Lessons from editing a minibinder against a GIY-YIG domain protein

The target was a GIY-YIG domain-containing protein from Bacteroidota, possibly just one domain of it. The site was mostly loops, with some helix and strand, and was rich in basic and hydroxyl-bearing side chains.

Target sequence: MKLDTVDILGQSEKFLLKAARQISKITINPLAEVSFHSSEFRNKVILKDYSDKIPQSKRPLIYIISLQTKAVLPALIRNFEEYHRTNIQRTKNVDRVNLARHNKTASKVLYVGSSTTDFRTRIKNHLGTEGIRTYSMHLCKWDNGLDYNLNISAFELIGENTEKIDRFLVEIIEQQFWEELRPVFGKKSGL

Starting binder, 63 residues: SFFKSYDQAADFFFFLVRLFFPDIGTKKQFDELQKKFNEEFGLDLLFDYDPDSWPDFDLEDLF

Co-folded model of the target and the binder:
Amino acid sequence: MKLDTVDILGQSEKFLLKAARQISKITINPLAEVSFHSSEFRNKVILKDYSDKIPQSKRPLIYIISLQTKAVLPALIRNFEEYHRTNIQRTKNVDRVNLARHNKTASKVLYVGSSTTDFRTRIKNHLGTEGIRTYSMHLCKWDNGLDYNLNISAFELIGENTEKIDRFLVEIIEQQFWEELRPVFGKKSGL
Amino acid sequence: SFFKSYDQAADFFFFLVRLFFPDIGTKKQFDELQKKFNEEFGLDLLFDYDPDSWPDFDLEDLF
Repeated sequence: MKLDTVDILGQSEKFLLKAARQISKITINPLAEVSFHSSEFRNKVILKDYSDKIPQSKRPLIYIISLQTKAVLPALIRNFEEYHRTNIQRTKNVDRVNLARHNKTASKVLYVGSSTTDFRTRIKNHLGTEGIRTYSMHLCKWDNGLDYNLNISAFELIGENTEKIDRFLVEIIEQQFWEELRPVFGKKSGL
Repeated sequence: SFFKSYDQAADFFFFLVRLFFPDIGTKKQFDELQKKFNEEFGLDLLFDYDPDSWPDFDLEDLF
């Protein structure tokens, strides 16, 4: 085997320098901030109306789902843990809900994520009103009708000259949001 | 059984997804990997292809 380890390290350095230059030219712009009461998730007419408030974008988004207050968090976590125990015991995989992981943190921030495809559908997954086979919070599957208000903040990532941003860079930026916010649910990005 | 829990198996599956796909792969590649993973370990994971939802893995859950 003829492997030039000095050249490999040089190419790795060039890759990292290029990534750093690309990140330095990315702009993070606020796109939207929307709020919902937990009762609104379960009414199909109201759900259609709030879906129109969720922005659409062809750019990568970083989003933050948070509670308005921490007061409900202990009850919410208890309901999650009870549901999770029952959920993992289901004998048919078609009935299992793919729940986001609990990080055992006490924060108003429930979830930090990114979307490069269909943000509205991703939010519906988190609310628990659409699908069960992607990792999401699926709140209405287990919140047992608790009263709480959510805030959803979305940020667009804009590359230099509107060029596409590599998914790798989106994940680096998402990981920094995650580290700053330490959300209750969802594991950090795999970097 | 090789895994202690459904969650541990799922974490390892998504570790393999990140290892084998240099970007996000394709739906077909993801579905084929999940099918092979389920067959190899006698499991019944059922995830749709959705790169936006992919979690990190936790090595403690694998060992």

All structures and effects on binding here came from computational prediction, not laboratory measurement. The starting binder met the target through its first helix and a long acidic loop. Each trial modified the best design so far, called the working design.

1. The replacements were L46V and F57E, both in the binder's loop. L46 lay against target N93, V94 and R133, its backbone hydrogen-bonded to N98; F57 had no lasting contact. The variant was predicted to bind more weakly than the working design. It could not be placed reliably. Valine may have been too short, though F57E could also have contributed.

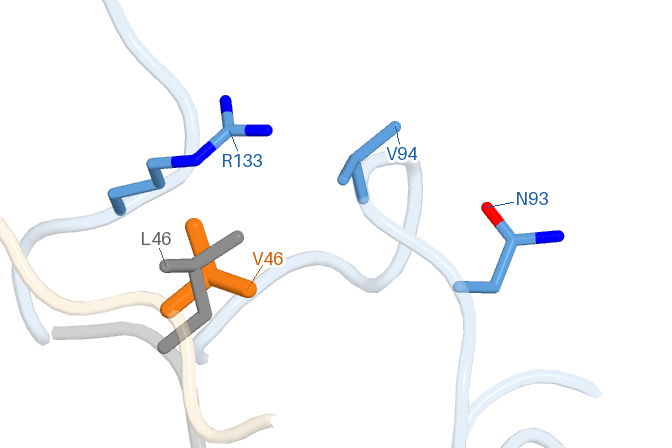
L46V near target N93, V94 and R133, with the old side chain gray, the new one orange and target residues blue. Dashes in these pictures mark polar contacts in a single prediction; some don't hold up in repeat predictions, and the text doesn't count them.

2. D11Q and L46P came next. Helix residue D11 formed salt bridges with target R101 and K187, while L46 sat by N93, V94 and R133. The predicted grip loosened. No dependable pose emerged. Glutamine lacks the charge and proline restricts the backbone, so either could have mattered.

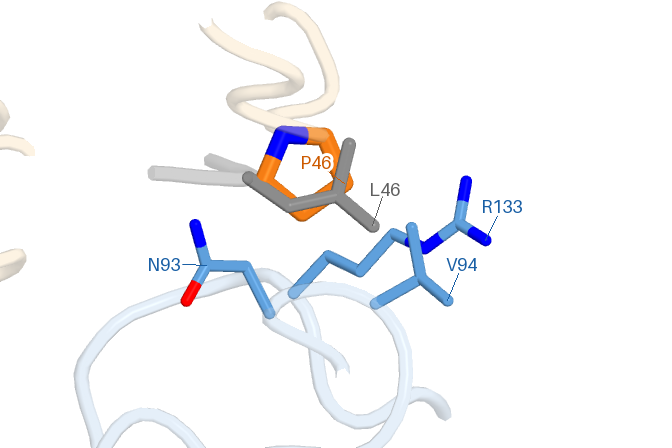
L46P with target N93, V94 and R133.

3. This trial combined loop replacements D52T and S53D. D52 hydrogen-bonded to target S115, T116 and T117 and paired with R167; S53 rested on T134 and Y135. Predicted binding went down. The binder's position became uncertain, perhaps because moving the carboxylate along by one residue took it away from its partners.

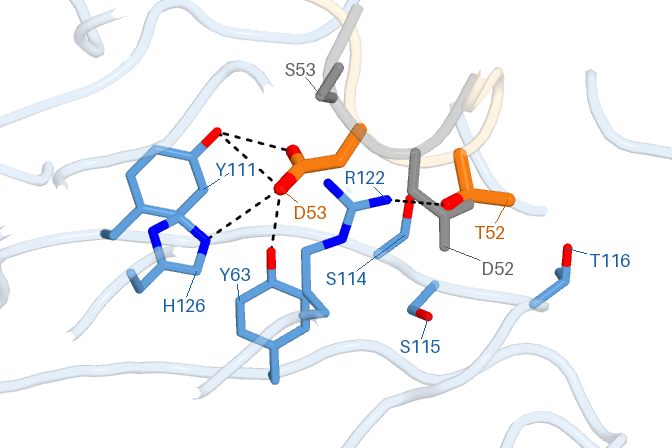
D52T and S53D with target residues including S115, T116 and R122.

4. L45Q changed a loop residue that only grazed target N93. The result was a predicted decline in binding. There was no trustworthy pose, and so faint a contact did not explain the loss. The leucine may have supported the binder's own fold.

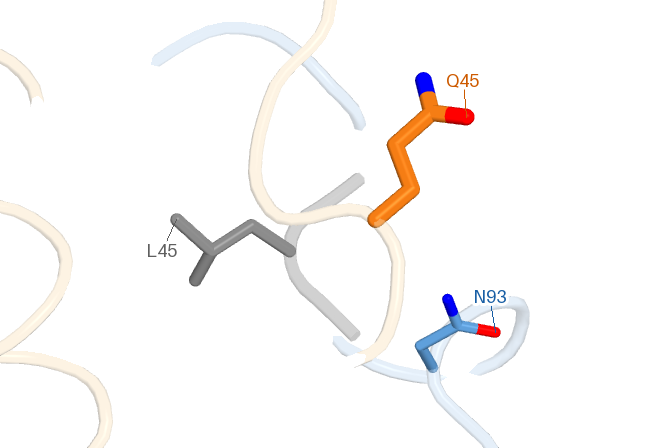
L45Q near target N93, with the variant overlaid on the earlier design's pose.

5. P55Y replaced a loop proline resting on target Y135. The variant and the working design were predicted to bind about equally, so it was not kept. The tyrosine packed against and hydrogen-bonded to target R167 and E171, but binder D7 lost R101 and D44 lost its salt bridge to R96. Gains and losses plausibly cancelled.

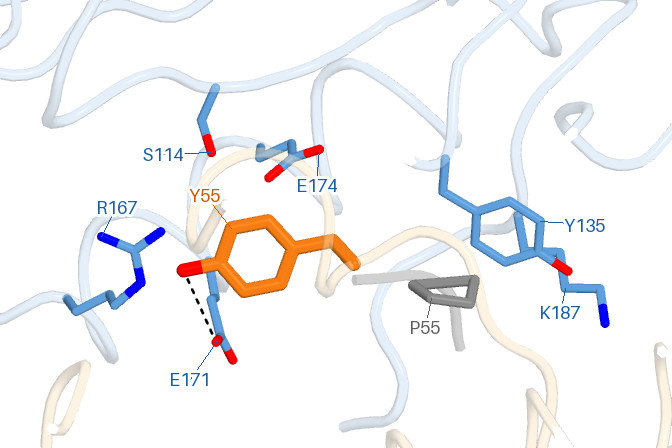
P55Y with target residues including Y135, R167 and E171.

6. A10E and F14L both altered the first helix, where A10 brushed target R101 and Y135 and F14 leaned on Y135. The modelled grip neither tightened nor loosened appreciably, and the pair was dropped. E10 paired with R101 and L14 still reached Y135, but binder D11 lost K187. One salt bridge seemed to have been traded for another.

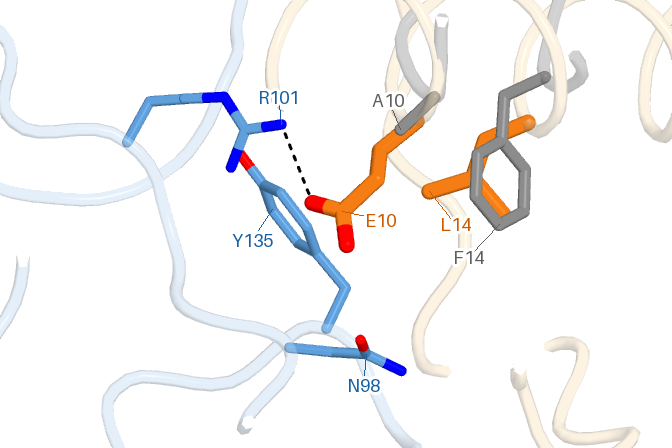
A10E and F14L with target N98, R101 and Y135.

7. L46D was paired with W54F. L46 nestled among target N93, V94 and R133, whereas loop residue W54 had no persistent partner. Computed binding fell. No convincing arrangement was found. Despite the nearby arginine, a short acid probably suited this packing spot poorly, although W54F was not tested alone.

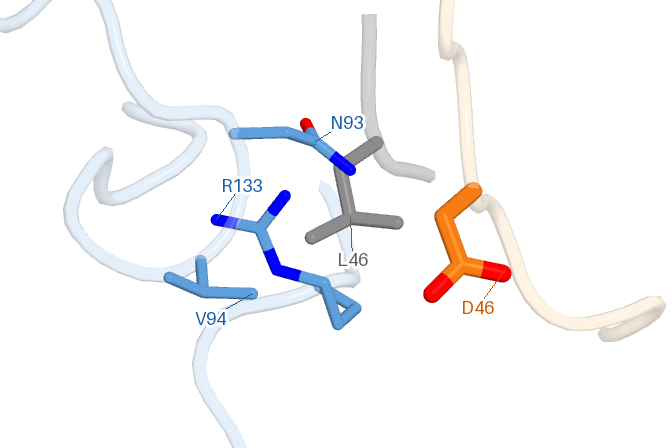
L46D with target N93, V94 and R133.

8. F47Q replaced a loop phenylalanine lying against target N98 and Y135. It brought a decline in predicted binding. The variant had no reliable placement, suggesting that a polar amide could not stand in for nonpolar contact with the tyrosine.

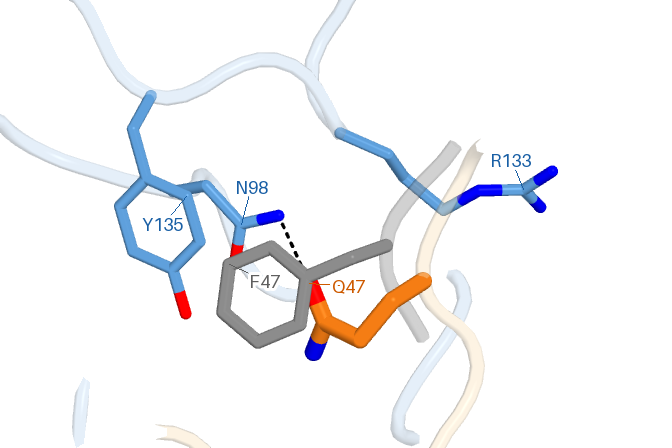
F47Q with target N98, R133 and Y135.

9. D52E lengthened the binder acid that engaged target S115, T116, T117 and R167. This variant was expected to bind less tightly than the working design. Its pose was uncertain. Since the charge was unchanged, the hydrogen-bond network likely needed aspartate's exact reach.

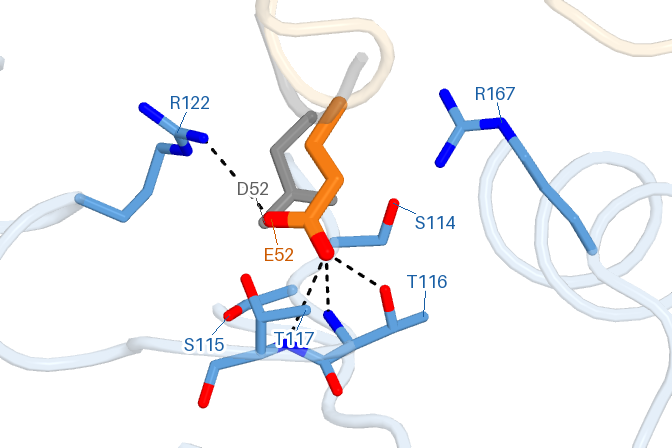
D52E with target residues including S115, T116, T117 and R167.

10. F47V and D56G shrank two loop residues: F47 touched target N98 and Y135, and D56 lay against K188. The predicted grip tightened greatly, and this became the working design. V47 kept Y135, G56 skimmed S189 and G190, and binder D50 and S53 gained hydrogen bonds to T134. Smaller side chains may have let the loop settle better, but neither replacement could be credited alone.

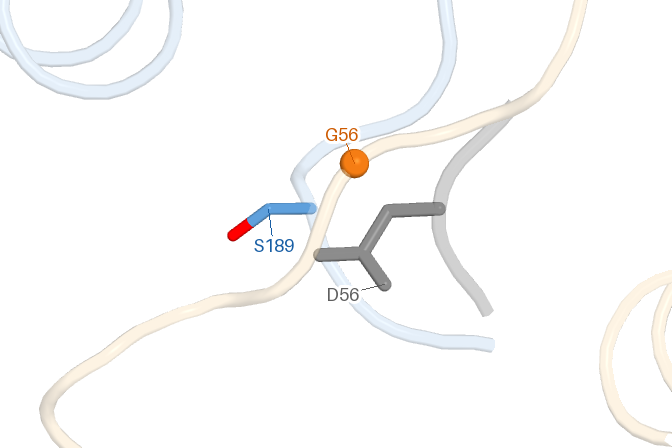
D56G near target S189, with the old binder overlaid on the new pose.

11. L46D was tried with V47F. L46 still contacted target N93, V94 and R133, and V47 rested on Y135. Predicted binding dropped sharply. No credible pose remained. Both trials containing D46 had fared poorly, which cast suspicion on it, though restoring the bulky phenylalanine might also have hurt.

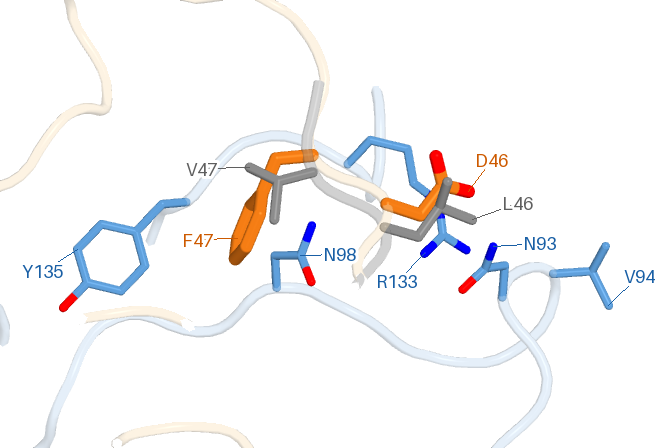
L46D and V47F with target N93, V94, N98, R133 and Y135.

12. F14H changed a helix residue then touching target Y135 and L191. It gave an improvement in predicted binding and was carried forward. H14 itself held no steady contact. Instead, binder D7 left H84 and R101 to hydrogen-bond with Y135, A10 packed on Y135, and Y6 bonded to N98. The benefit was probably indirect, through a reseating of the helix.

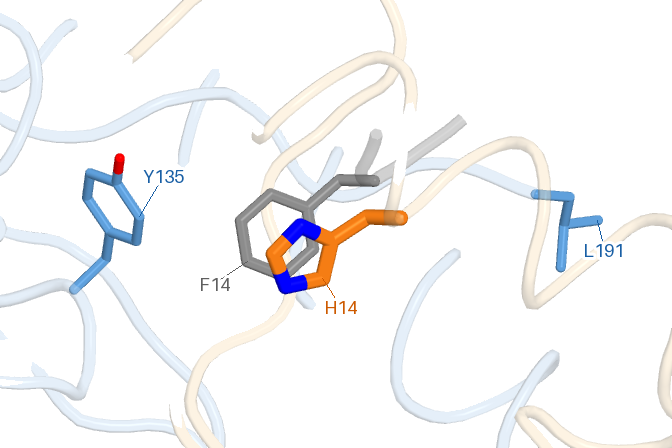
F14H with target Y135 and L191.

13. The replacements were L46M and G56A. L46 packed against target N93, V94 and R133, and G56 shared a backbone hydrogen bond with K188. The variant was predicted to bind tighter and became the working design. M46 preserved leucine's contacts, A56 added a backbone bond to K187, and binder W54 gained one to G190, although D52 and S53 lost some hydrogen bonding. Flexible methionine might have fitted better, or alanine might have steadied the loop.

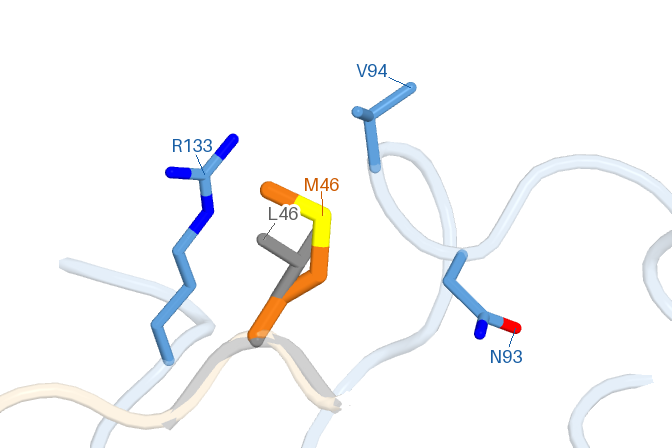
L46M with target N93, V94 and R133.

14. R18K accompanied D50L. Helix residue R18 paired with target E171, bonded to the G190 backbone and touched L191, close to the like-charged R167; loop residue D50 hydrogen-bonded to T134. The modelled grip loosened greatly. K18 retained only E171, while L50 touched T134 without a hydrogen bond. Either loss might have been responsible.

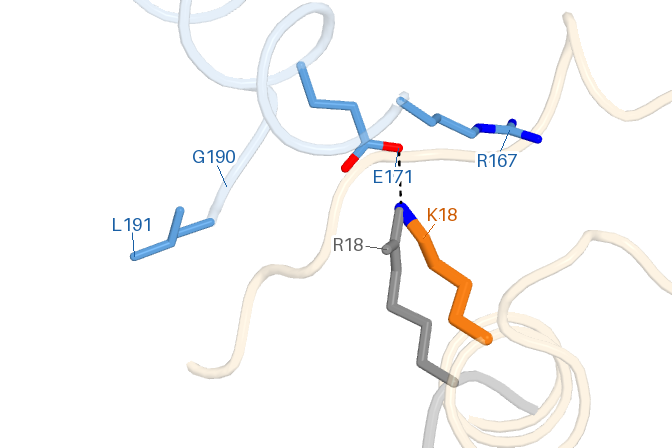
R18K with target R167, E171, G190 and L191.

15. R18K was next combined with A56G. R18 engaged target E171, G190 and L191, and A56's backbone bonded to K187 and K188. Predicted binding stayed about level, and the working design stood. K18 kept the E171 salt bridge, G56 kept K187, and binder D52 regained bonds to the T117 and D118 backbone. Lysine thus looked tolerable, pointing to D50L as the likelier problem in trial 14.

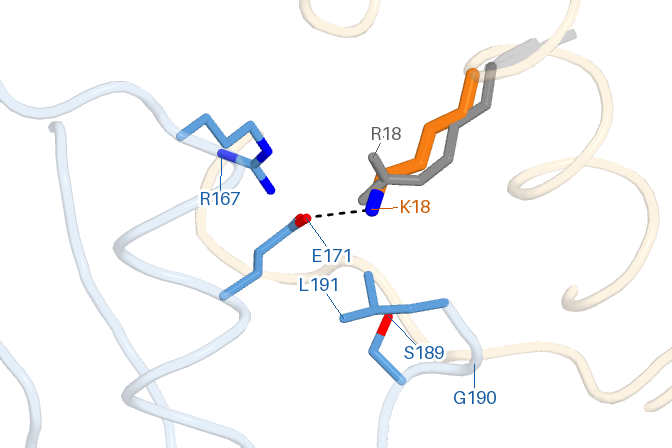
R18K with target R167, E171, S189, G190 and L191.

16. V47I and S53Q enlarged two loop residues: V47 packed on target Y135, and S53 bonded to its backbone. A steep decline in predicted binding followed. Both contacts survived and Q53 reached R122 and L191, but binder D50 lost its hydrogen bond to T134 and P51 its backbone bond to R167. Extra bulk at either position may have displaced the loop.

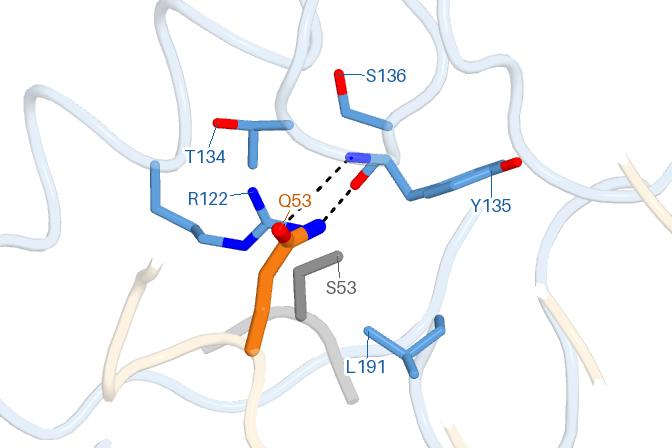
S53Q with target R122, T134, Y135, S136 and L191.

17. R18D reversed the charge of the binder residue contacting target E171, G190 and L191. The variant was predicted to bind far more weakly than the working design. It had no dependable pose. Aspartate probably repelled E171, which both arginine and lysine could pair with.

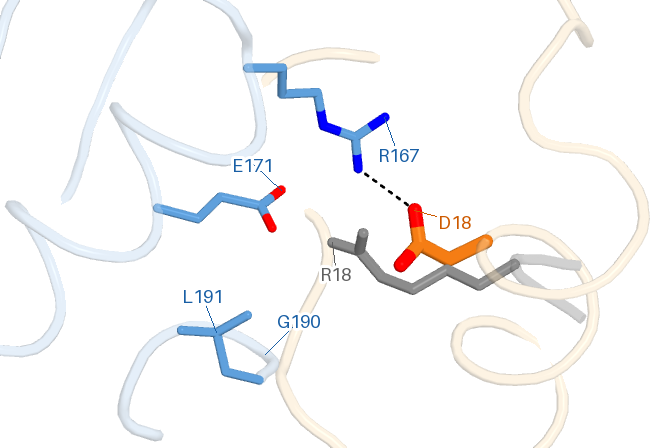
R18D with target R167, E171, G190 and L191.

The overall best was the design from trial 13, carrying F14H, L46M, F47V and D56A relative to the start. It was predicted to bind far better than the starting binder, with a confidently modelled interface.

Final sequence: SFFKSYDQAADFFHFLVRLFFPDIGTKKQFDELQKKFNEEFGLDLMVDYDPDSWPAFDLEDLF

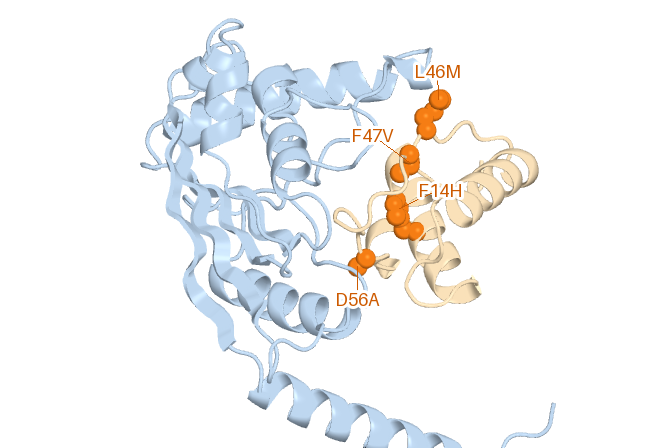
The final complex, with the target pale blue, the binder pale orange and side chains differing from the start as orange spheres.

For this target, the predictions favored aspartate at binder position 52, facing target S115, T116 and T117, and a positive side chain at 18, facing E171. They favored methionine or leucine at 46, against target N93, V94 and R133, and a compact nonpolar valine at 47, against Y135. In the best design, binder D50 and S53 hydrogen-bonded to target T134 and Y135, a small residue at 56 allowed backbone bonding to K187 and K188, and D11 paired with K187. Histidine at 14 was preferred to phenylalanine, apparently letting the helix sit better against the target.

The clearest things to avoid, by these predictions, were glutamate at binder position 52, aspartate at 18 and glutamine at 45 or 47. Valine, proline or aspartate at 46, leucine at 50 and added bulk at 47 or 53 also looked unfavorable, though they were only tried alongside other replacements.